# Mutants of a nanobody against UPF0231 protein CRM76_17390

The target is UPF0231 protein CRM76_17390 from Gammaproteobacteria: MDYEFRHDIGGQVVAVFSMGHEAVGHWLNEEVKGDLTLVTEIEQAAAELKGSERQWQRVGHEYTLWLDSEEVMVRANQLALEGDELDEGMRYYDEESLALCGLEDFLQVLSRYRSFILRR

The starting nanobody, numbered sequentially along its chain, is: QLQLVETGGGLVKPGGSLRLSCVVSGFNLSFYLMAWVRQAPGKELEWVSSIMVLAGKTYYEDSVKGRFTISTDNAKNTLYLQMSSLKPEDTAVYYCARIEQPGFGTGIGLAHWGQGTQVTVSS

Predicted structure:
Amino acid sequence: MDYEFRHDIGGQVVAVFSMGHEAVGHWLNEEVKGDLTLVTEIEQAAAELKGSERQWQRVGHEYTLWLDSEEVMVRANQLALEGDELDEGMRYYDEESLALCGLEDFLQVLSRYRSFILRR
Amino acid sequence: QLQLVETGGGLVKPGGSLRLSCVVSGFNLSFYLMAWVRQAPGKELEWVSSIMVLAGKTYYEDSVKGRFTISTDNAKNTLYLQMSSLKPEDTAVYYCARIEQPGFGTGIGLAHWGQGTQVTVSS
Repeated sequence: MDYEFRHDIGGQVVAVFSMGHEAVGHWLNEEVKGDLTLVTEIEQAAAELKGSERQWQRVGHEYTLWLDSEEVMVRANQLALEGDELDEGMRYYDEESLALCGLEDFLQVLSRYRSFILRR
Repeated sequence: QLQLVETGGGLVKPGGSLRLSCVVSGFNLSFYLMAWVRQAPGKELEWVSSIMVLAGKTYYEDSVKGRFTISTDNAKNTLYLQMSSLKPEDTAVYYCARIEQPGFGTGIGLAHWGQGTQVTVSS
């Protein structure tokens, strides 16, 4: 999973992720938006999940973050569809709508995101 | 409209098996954290098992590990709980749930529930 953080012209932090994990970048840019209190809450939740069979989830405006003791999923809320079949227009391999990664890798992303924000 | 309908409960002897079914409508279960929870007479709700289809992950409470199996038929939008080696302490009303916000520890959190199906394990 390759990614970078930068500032846009307005000074806002922008996360850019490689193919397969773009949804993580979108979640950071649309839901987190430099809110380090939320980052801390997520890190604390992950610590409490260690060694357990439980999960943690946060439904945002456009994206949902889900994690267990090993993995993280970021999913666009628009993938939540009615009926008996998956929506043909929003498939799980749509890289902008769905991403899965390891919990340790995700926590590293959060740590580097915090460091980037605090250095400026 | 969001609905969860449980079936498959019944009376069974210790050591027996049952398969519970939950047909959901109004949403696609593959996109949500889905769970089975139960309530024994005079006790609080207890989480039993969860599945997150998109992550390919299943979870079990310690006392049911190796005896219960959670699964889905995504084409039928149906959640299952296969119960084996049933014990009298498994006697409860079993509910199908879509979890909105999981609780920490043994808590259930915020969820949508079905009406439940009774499982009775007695000799």

Every structure and binding effect described here is computed, not measured.

## Y32D, Y59T and I99D

In the prediction, Y32D, Y59T and I99D together appear to compromise binding. In the starting binder, Y32 rests on target A80, while Y59 lies against target E53, Q55 and W66 and hydrogen-bonds to D68. The mutant has no reliable pose, so the cost of removing both rings is only an inference.

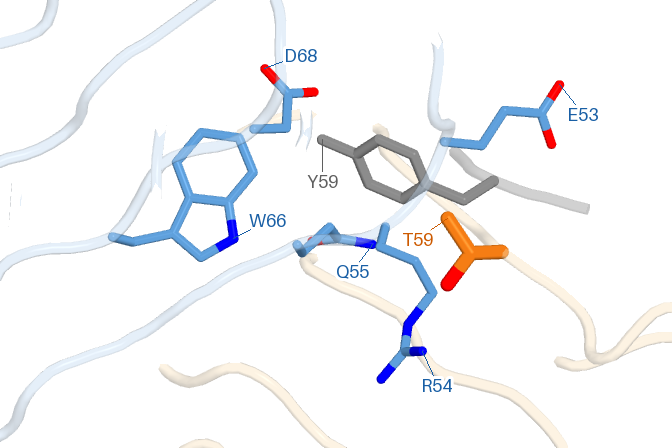
Y59T, with the old side chain gray, the new one orange, and target E53, Q55, W66 and D68 blue. The close-ups each come from a single predicted structure, whose polar contacts are dashed; a bond that most other predictions lack is treated as absent in the text.

## M52Q and G103D

The mutant carrying M52Q and G103D is probably a better binder, as modeled. Binder Q52 keeps methionine's contact with target W66 but loses M73. Binder D103 only grazes target R54, although their opposite charges may help, and neighboring F104 gains target L49 and a backbone hydrogen bond to R54. Both mutations enter the parent sequence, on which subsequent mutants are built.

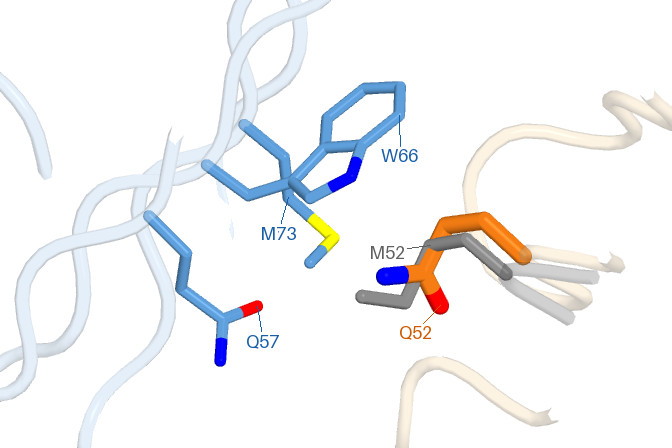
M52Q beside target Q57, W66 and M73.

## F31Q, Y59R and P102Y

Judged against the parent sequence, F31Q, Y59R and P102Y confer diminished predicted binding. Binder Q31 loses target A80 and G83, while R59 gives up target W66 and forms salt bridges to E53 and D68. Binder Y102 adds hydrogen bonds to target R54 and Q57, but the pose shifts and backbone bonds elsewhere disappear, perhaps outweighing these gains.

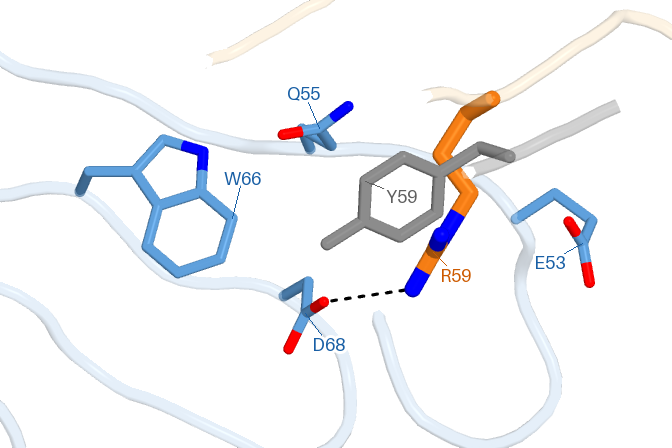
Y59R with target E53, Q55, W66 and D68.

## L54P, Q101S and D103G

Modeled together, L54P, Q101S and D103G appear to impair binding severely. The parent's L54 sits against hydrophobic target M73 and L98, whereas Q101 and D103 hardly reach the target. Proline may remove that packing and distort CDR2, but the mutant cannot be placed with confidence.

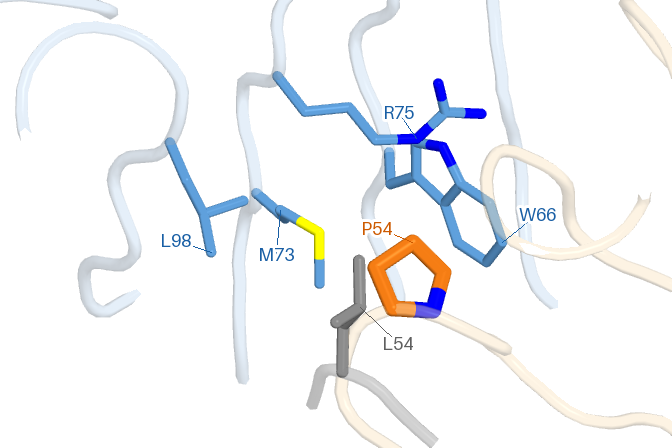
L54P near target W66, M73, R75 and L98.

## N28W, I99R and G107D

According to the calculation, N28W, I99R and G107D appear to compromise binding greatly. The parent's N28 touches target G83 and makes a backbone hydrogen bond to D84; its I99 and G107 make only marginal contact. Added bulk or charge might disturb the loops, though no dependable pose shows how.

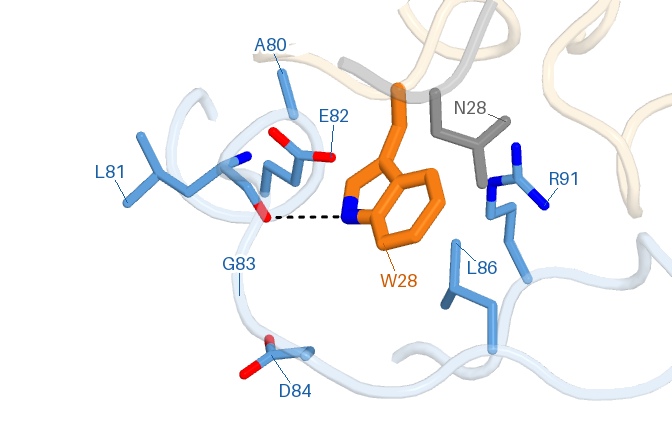
N28W near target A80, G83 and D84.

## Y32A and Y59R

With Y32A and Y59R, the nanobody is predicted to be a much worse binder. Alanine removes binder Y32's contact with target A80 and its hydrogen bond to D84. Binder R59 pairs with target D68 but again loses W66, suggesting that a salt bridge cannot replace what the two tyrosines supply.

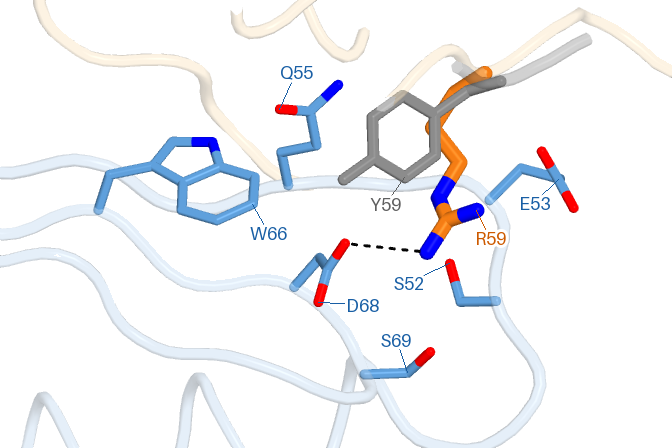
Y59R among target E53, Q55, W66 and D68.

## Y59P, I99V and F104Y

Relative to the parent sequence, Y59P, I99V and F104Y confer weaker computed binding. Binder P59 loses target W66 and D68, and Y104 retains target A45 and E48 but leaves L49, R54 and W56. Binder V99 gains a backbone hydrogen bond to target Q57 in a shifted pose, apparently too little compensation.

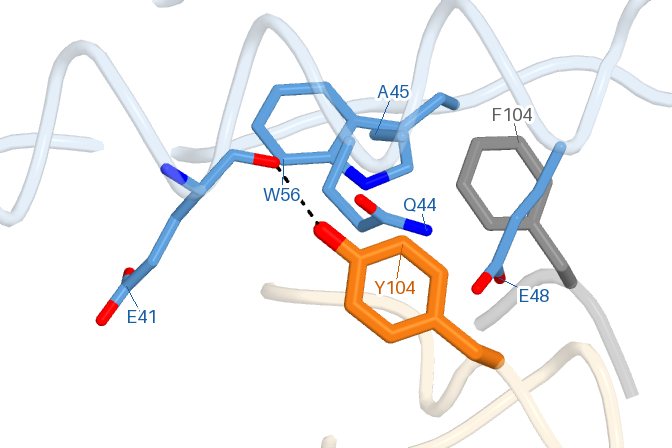
F104Y near target A45, E48 and W56, with the old binder superimposed on the new pose.

## L33W and K57R

The pair modeled here, L33W and K57R, appears to impair binding markedly. In the parent sequence, L33 contacts target Q55, and K57 forms salt bridges with target D68 and E70. Arginine preserves the charge and tryptophan adds bulk, but without a credible pose neither mutation can be singled out.

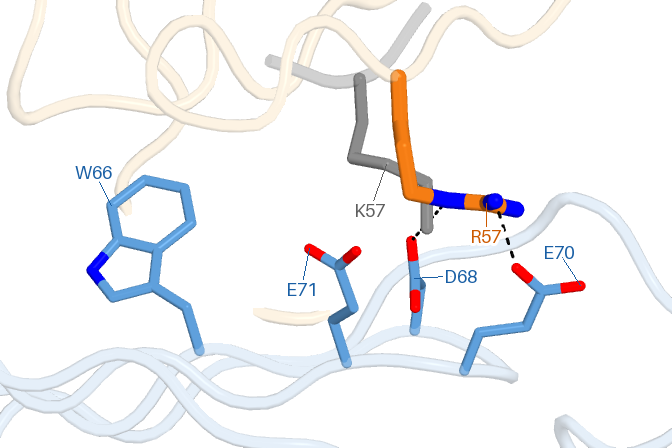
K57R beside target W66, D68, E70 and E71.

## A55V and E100D

In the prediction, A55V and E100D appear neutral. Binder V55 reaches target M73 as well as W66, and D100 keeps the backbone hydrogen bond to target Q57, which need not depend on side-chain length. Contacts elsewhere are both gained and lost, and neither mutation is retained.

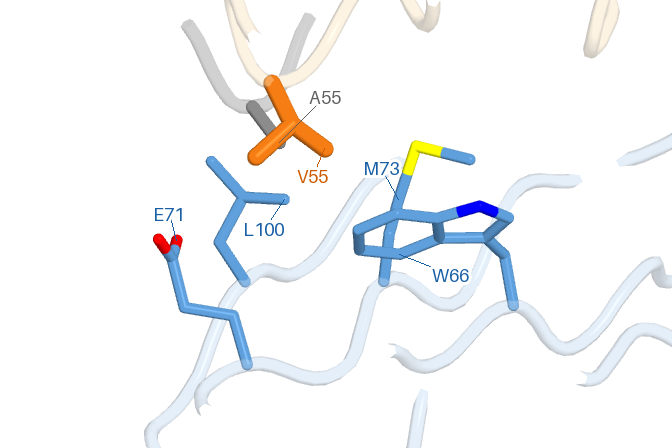
A55V with target W66, E71, M73 and L100.

## Y59L and F104R

Y59L with F104R probably makes a far worse binder, by computation. The parent's F104 lies against target A45, E48, L49 and W56, a largely nonpolar patch likely to disfavor a charge. Leucine also cannot reproduce binder Y59's hydrogen bond to target D68. No trustworthy pose emerges to test either explanation.

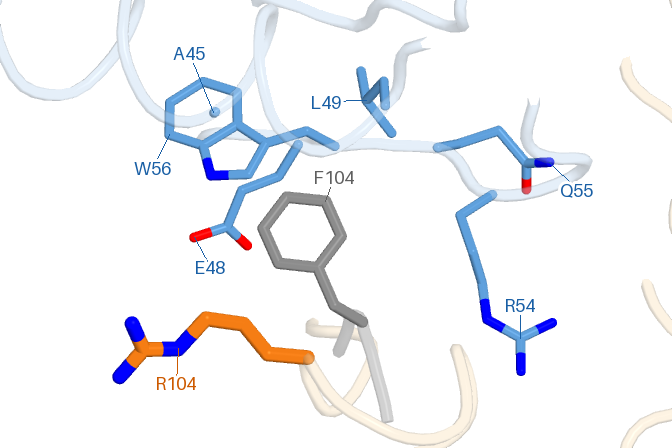
F104R, overlaid on the earlier design's pose, near target A45, E48, L49 and W56.

## F27L and F104E

Compared with the parent sequence, F27L and F104E confer reduced predicted binding. Binder residue 27 merely brushes target D84 in either form. Binder E104 keeps the backbone bond to target R54 but loses the ring's packing and brings a negative charge near target E48, making it the likelier cause.

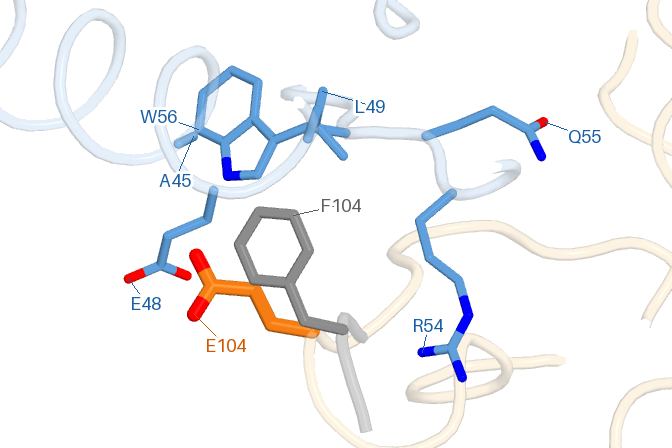
F104E beside target E48, L49, R54 and W56.

## S50T and K57R

When S50T and K57R are modeled, they appear to impair binding sharply. Binder residue 50 still scarcely meets target Q55, and R57 adds target E71 to the salt bridges with D68 and E70. Although binder K65 loses target E53, the contacts do not explain so large a decline.

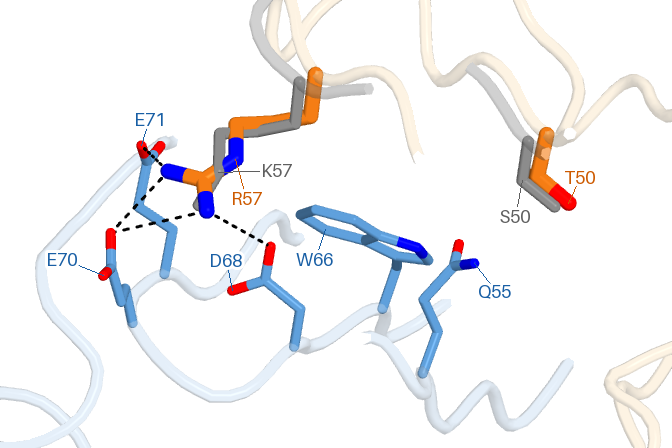
K57R and S50T with target Q55, D68, E70 and E71.

## Q52F, D103T and F104L

By the calculation, Q52F, D103T and F104L appear to compromise binding heavily. Binder F52 adds target M73, T103 loses a faint contact with target R54, and L104 keeps phenylalanine's packing partners without its backbone bond to R54. Weaker engagement of that arginine may contribute, but the three effects are not separable.

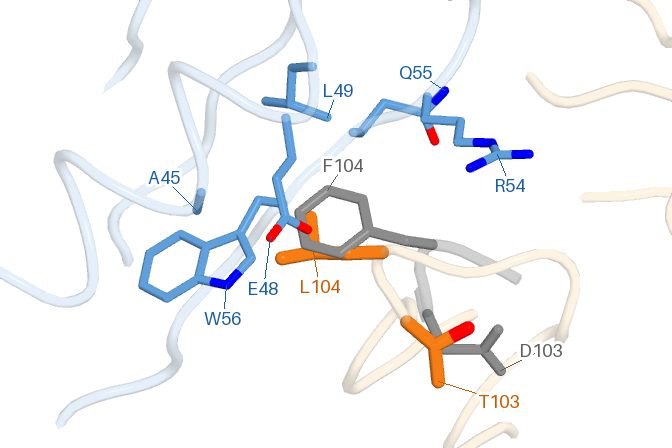
F104L and D103T near target L49, R54 and W56.

## Y32V, L54I and F104I

The mutant with Y32V, L54I and F104I is expected to be a better binder. Binder V32 loses the hydrogen bond to target D84, I54 preserves contact with target M73 and L98, and I104 extends its packing to target R54. Binder I99 also gains a backbone bond to target Q57. All three mutations join the parent sequence, although none can be credited alone.

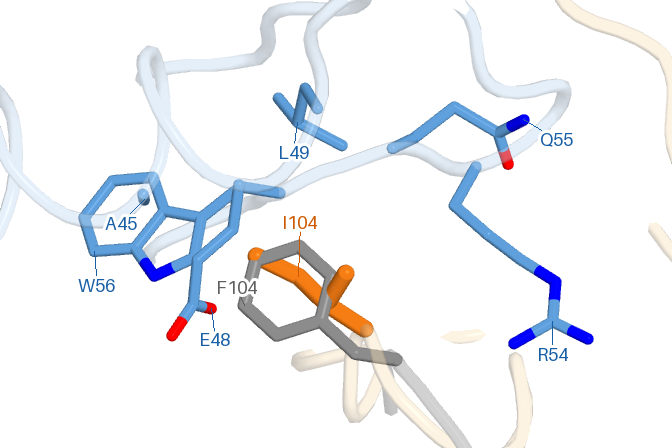
F104I among target A45, E48, L49, R54 and W56.

## V32Y, A55L and I104L

Judged against this parent sequence, V32Y, A55L and I104L confer improved predicted binding. Restored binder Y32 regains target A80, and L55 spans target W66, M73 and L100, plausibly burying more hydrophobic surface than alanine. Binder L104 here keeps the backbone bond to target R54, so leucine can be accommodated. All three are carried forward.

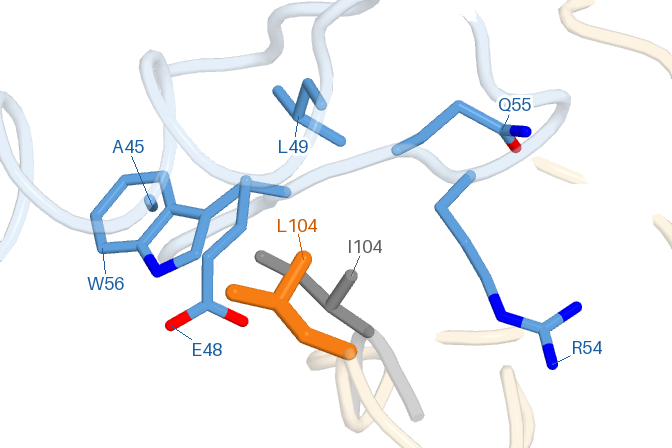
I104L with target A45, E48, L49, R54 and W56.

## F27Y and I99L

Modeled in combination, F27Y and I99L appear to leave binding unaffected. Binder residue 27 has no persistent target contact in either form, and L99 holds target Q57 through the backbone just as isoleucine does. The parent sequence stays unchanged.

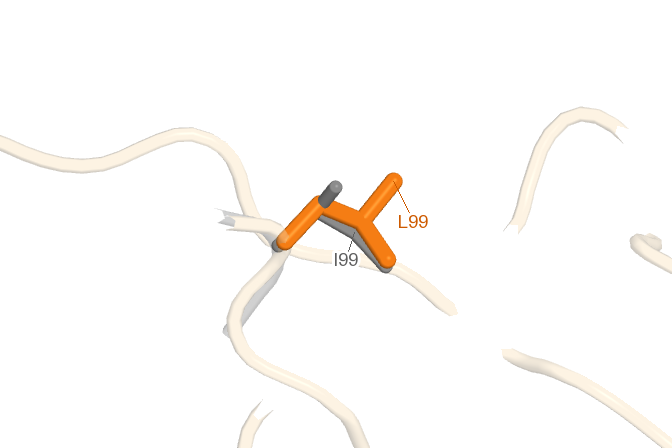
I99L, with no target residue near enough to be drawn.

## F31D, I54L and E100D

In the prediction, F31D, I54L and E100D appear to compromise binding. Binder D31 hydrogen-bonds to target Y93 but forfeits the ring's packing against L79, A80, G83 and Y93. Binder L54 still meets target M73, and D100 still bonds to target Q57, so the lost ring is the most plausible cause.

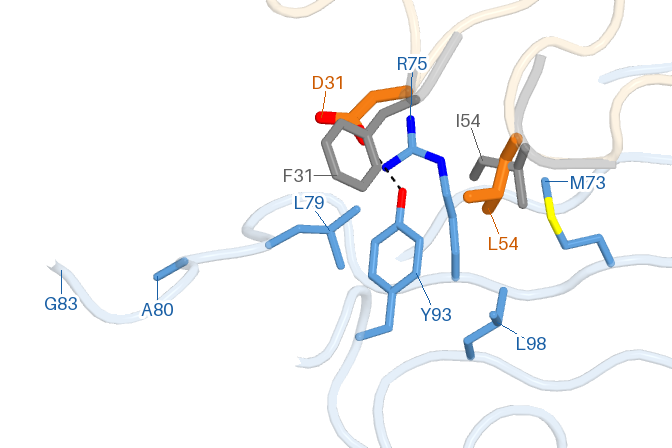
F31D and I54L near target M73, L79, A80 and Y93.

## M52Q, L54I, A55L, G103D and F104L in combination

The best design overall carries these five mutations and is predicted to bind far better than the start: QLQLVETGGGLVKPGGSLRLSCVVSGFNLSFYLMAWVRQAPGKELEWVSSIQVILGKTYYEDSVKGRFTISTDNAKNTLYLQMSSLKPEDTAVYYCARIEQPDLGTGIGLAHWGQGTQVTVSS

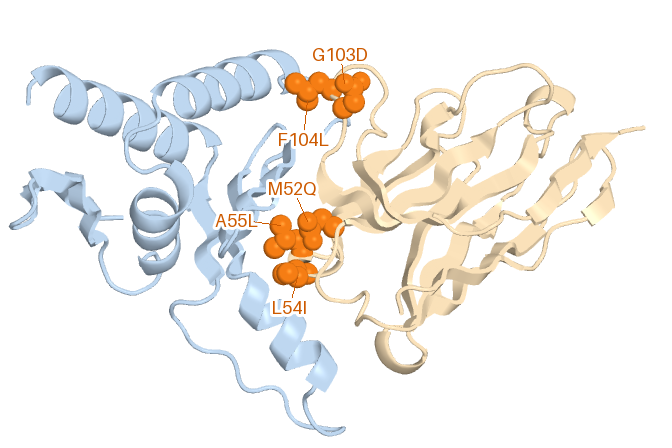
The whole complex, with the target pale blue, the binder pale orange, and side chains that differ from the start as orange spheres.

The predictions favor nonpolar packing at three sites: binder F31 and Y32 around target A80; binder I54 and L55 around target M73; and leucine or isoleucine at binder 104 against target A45, L49 and W56. Beside target D68, they favor the binder's K57 for salt bridges and Y59 for both packing and hydrogen bonding. Polar Q52 and acidic D103 are favored as a pair in the binder, while its residues 99, 100, 104 and 105 supply backbone bonds to target Q57 and R54.

The same predictions disfavor binders with aspartate at 31, a charge at 104, proline at 54, arginine at 57 or any tested replacement of Y59. Because every mutant combines several mutations, these single-position preferences remain inferences.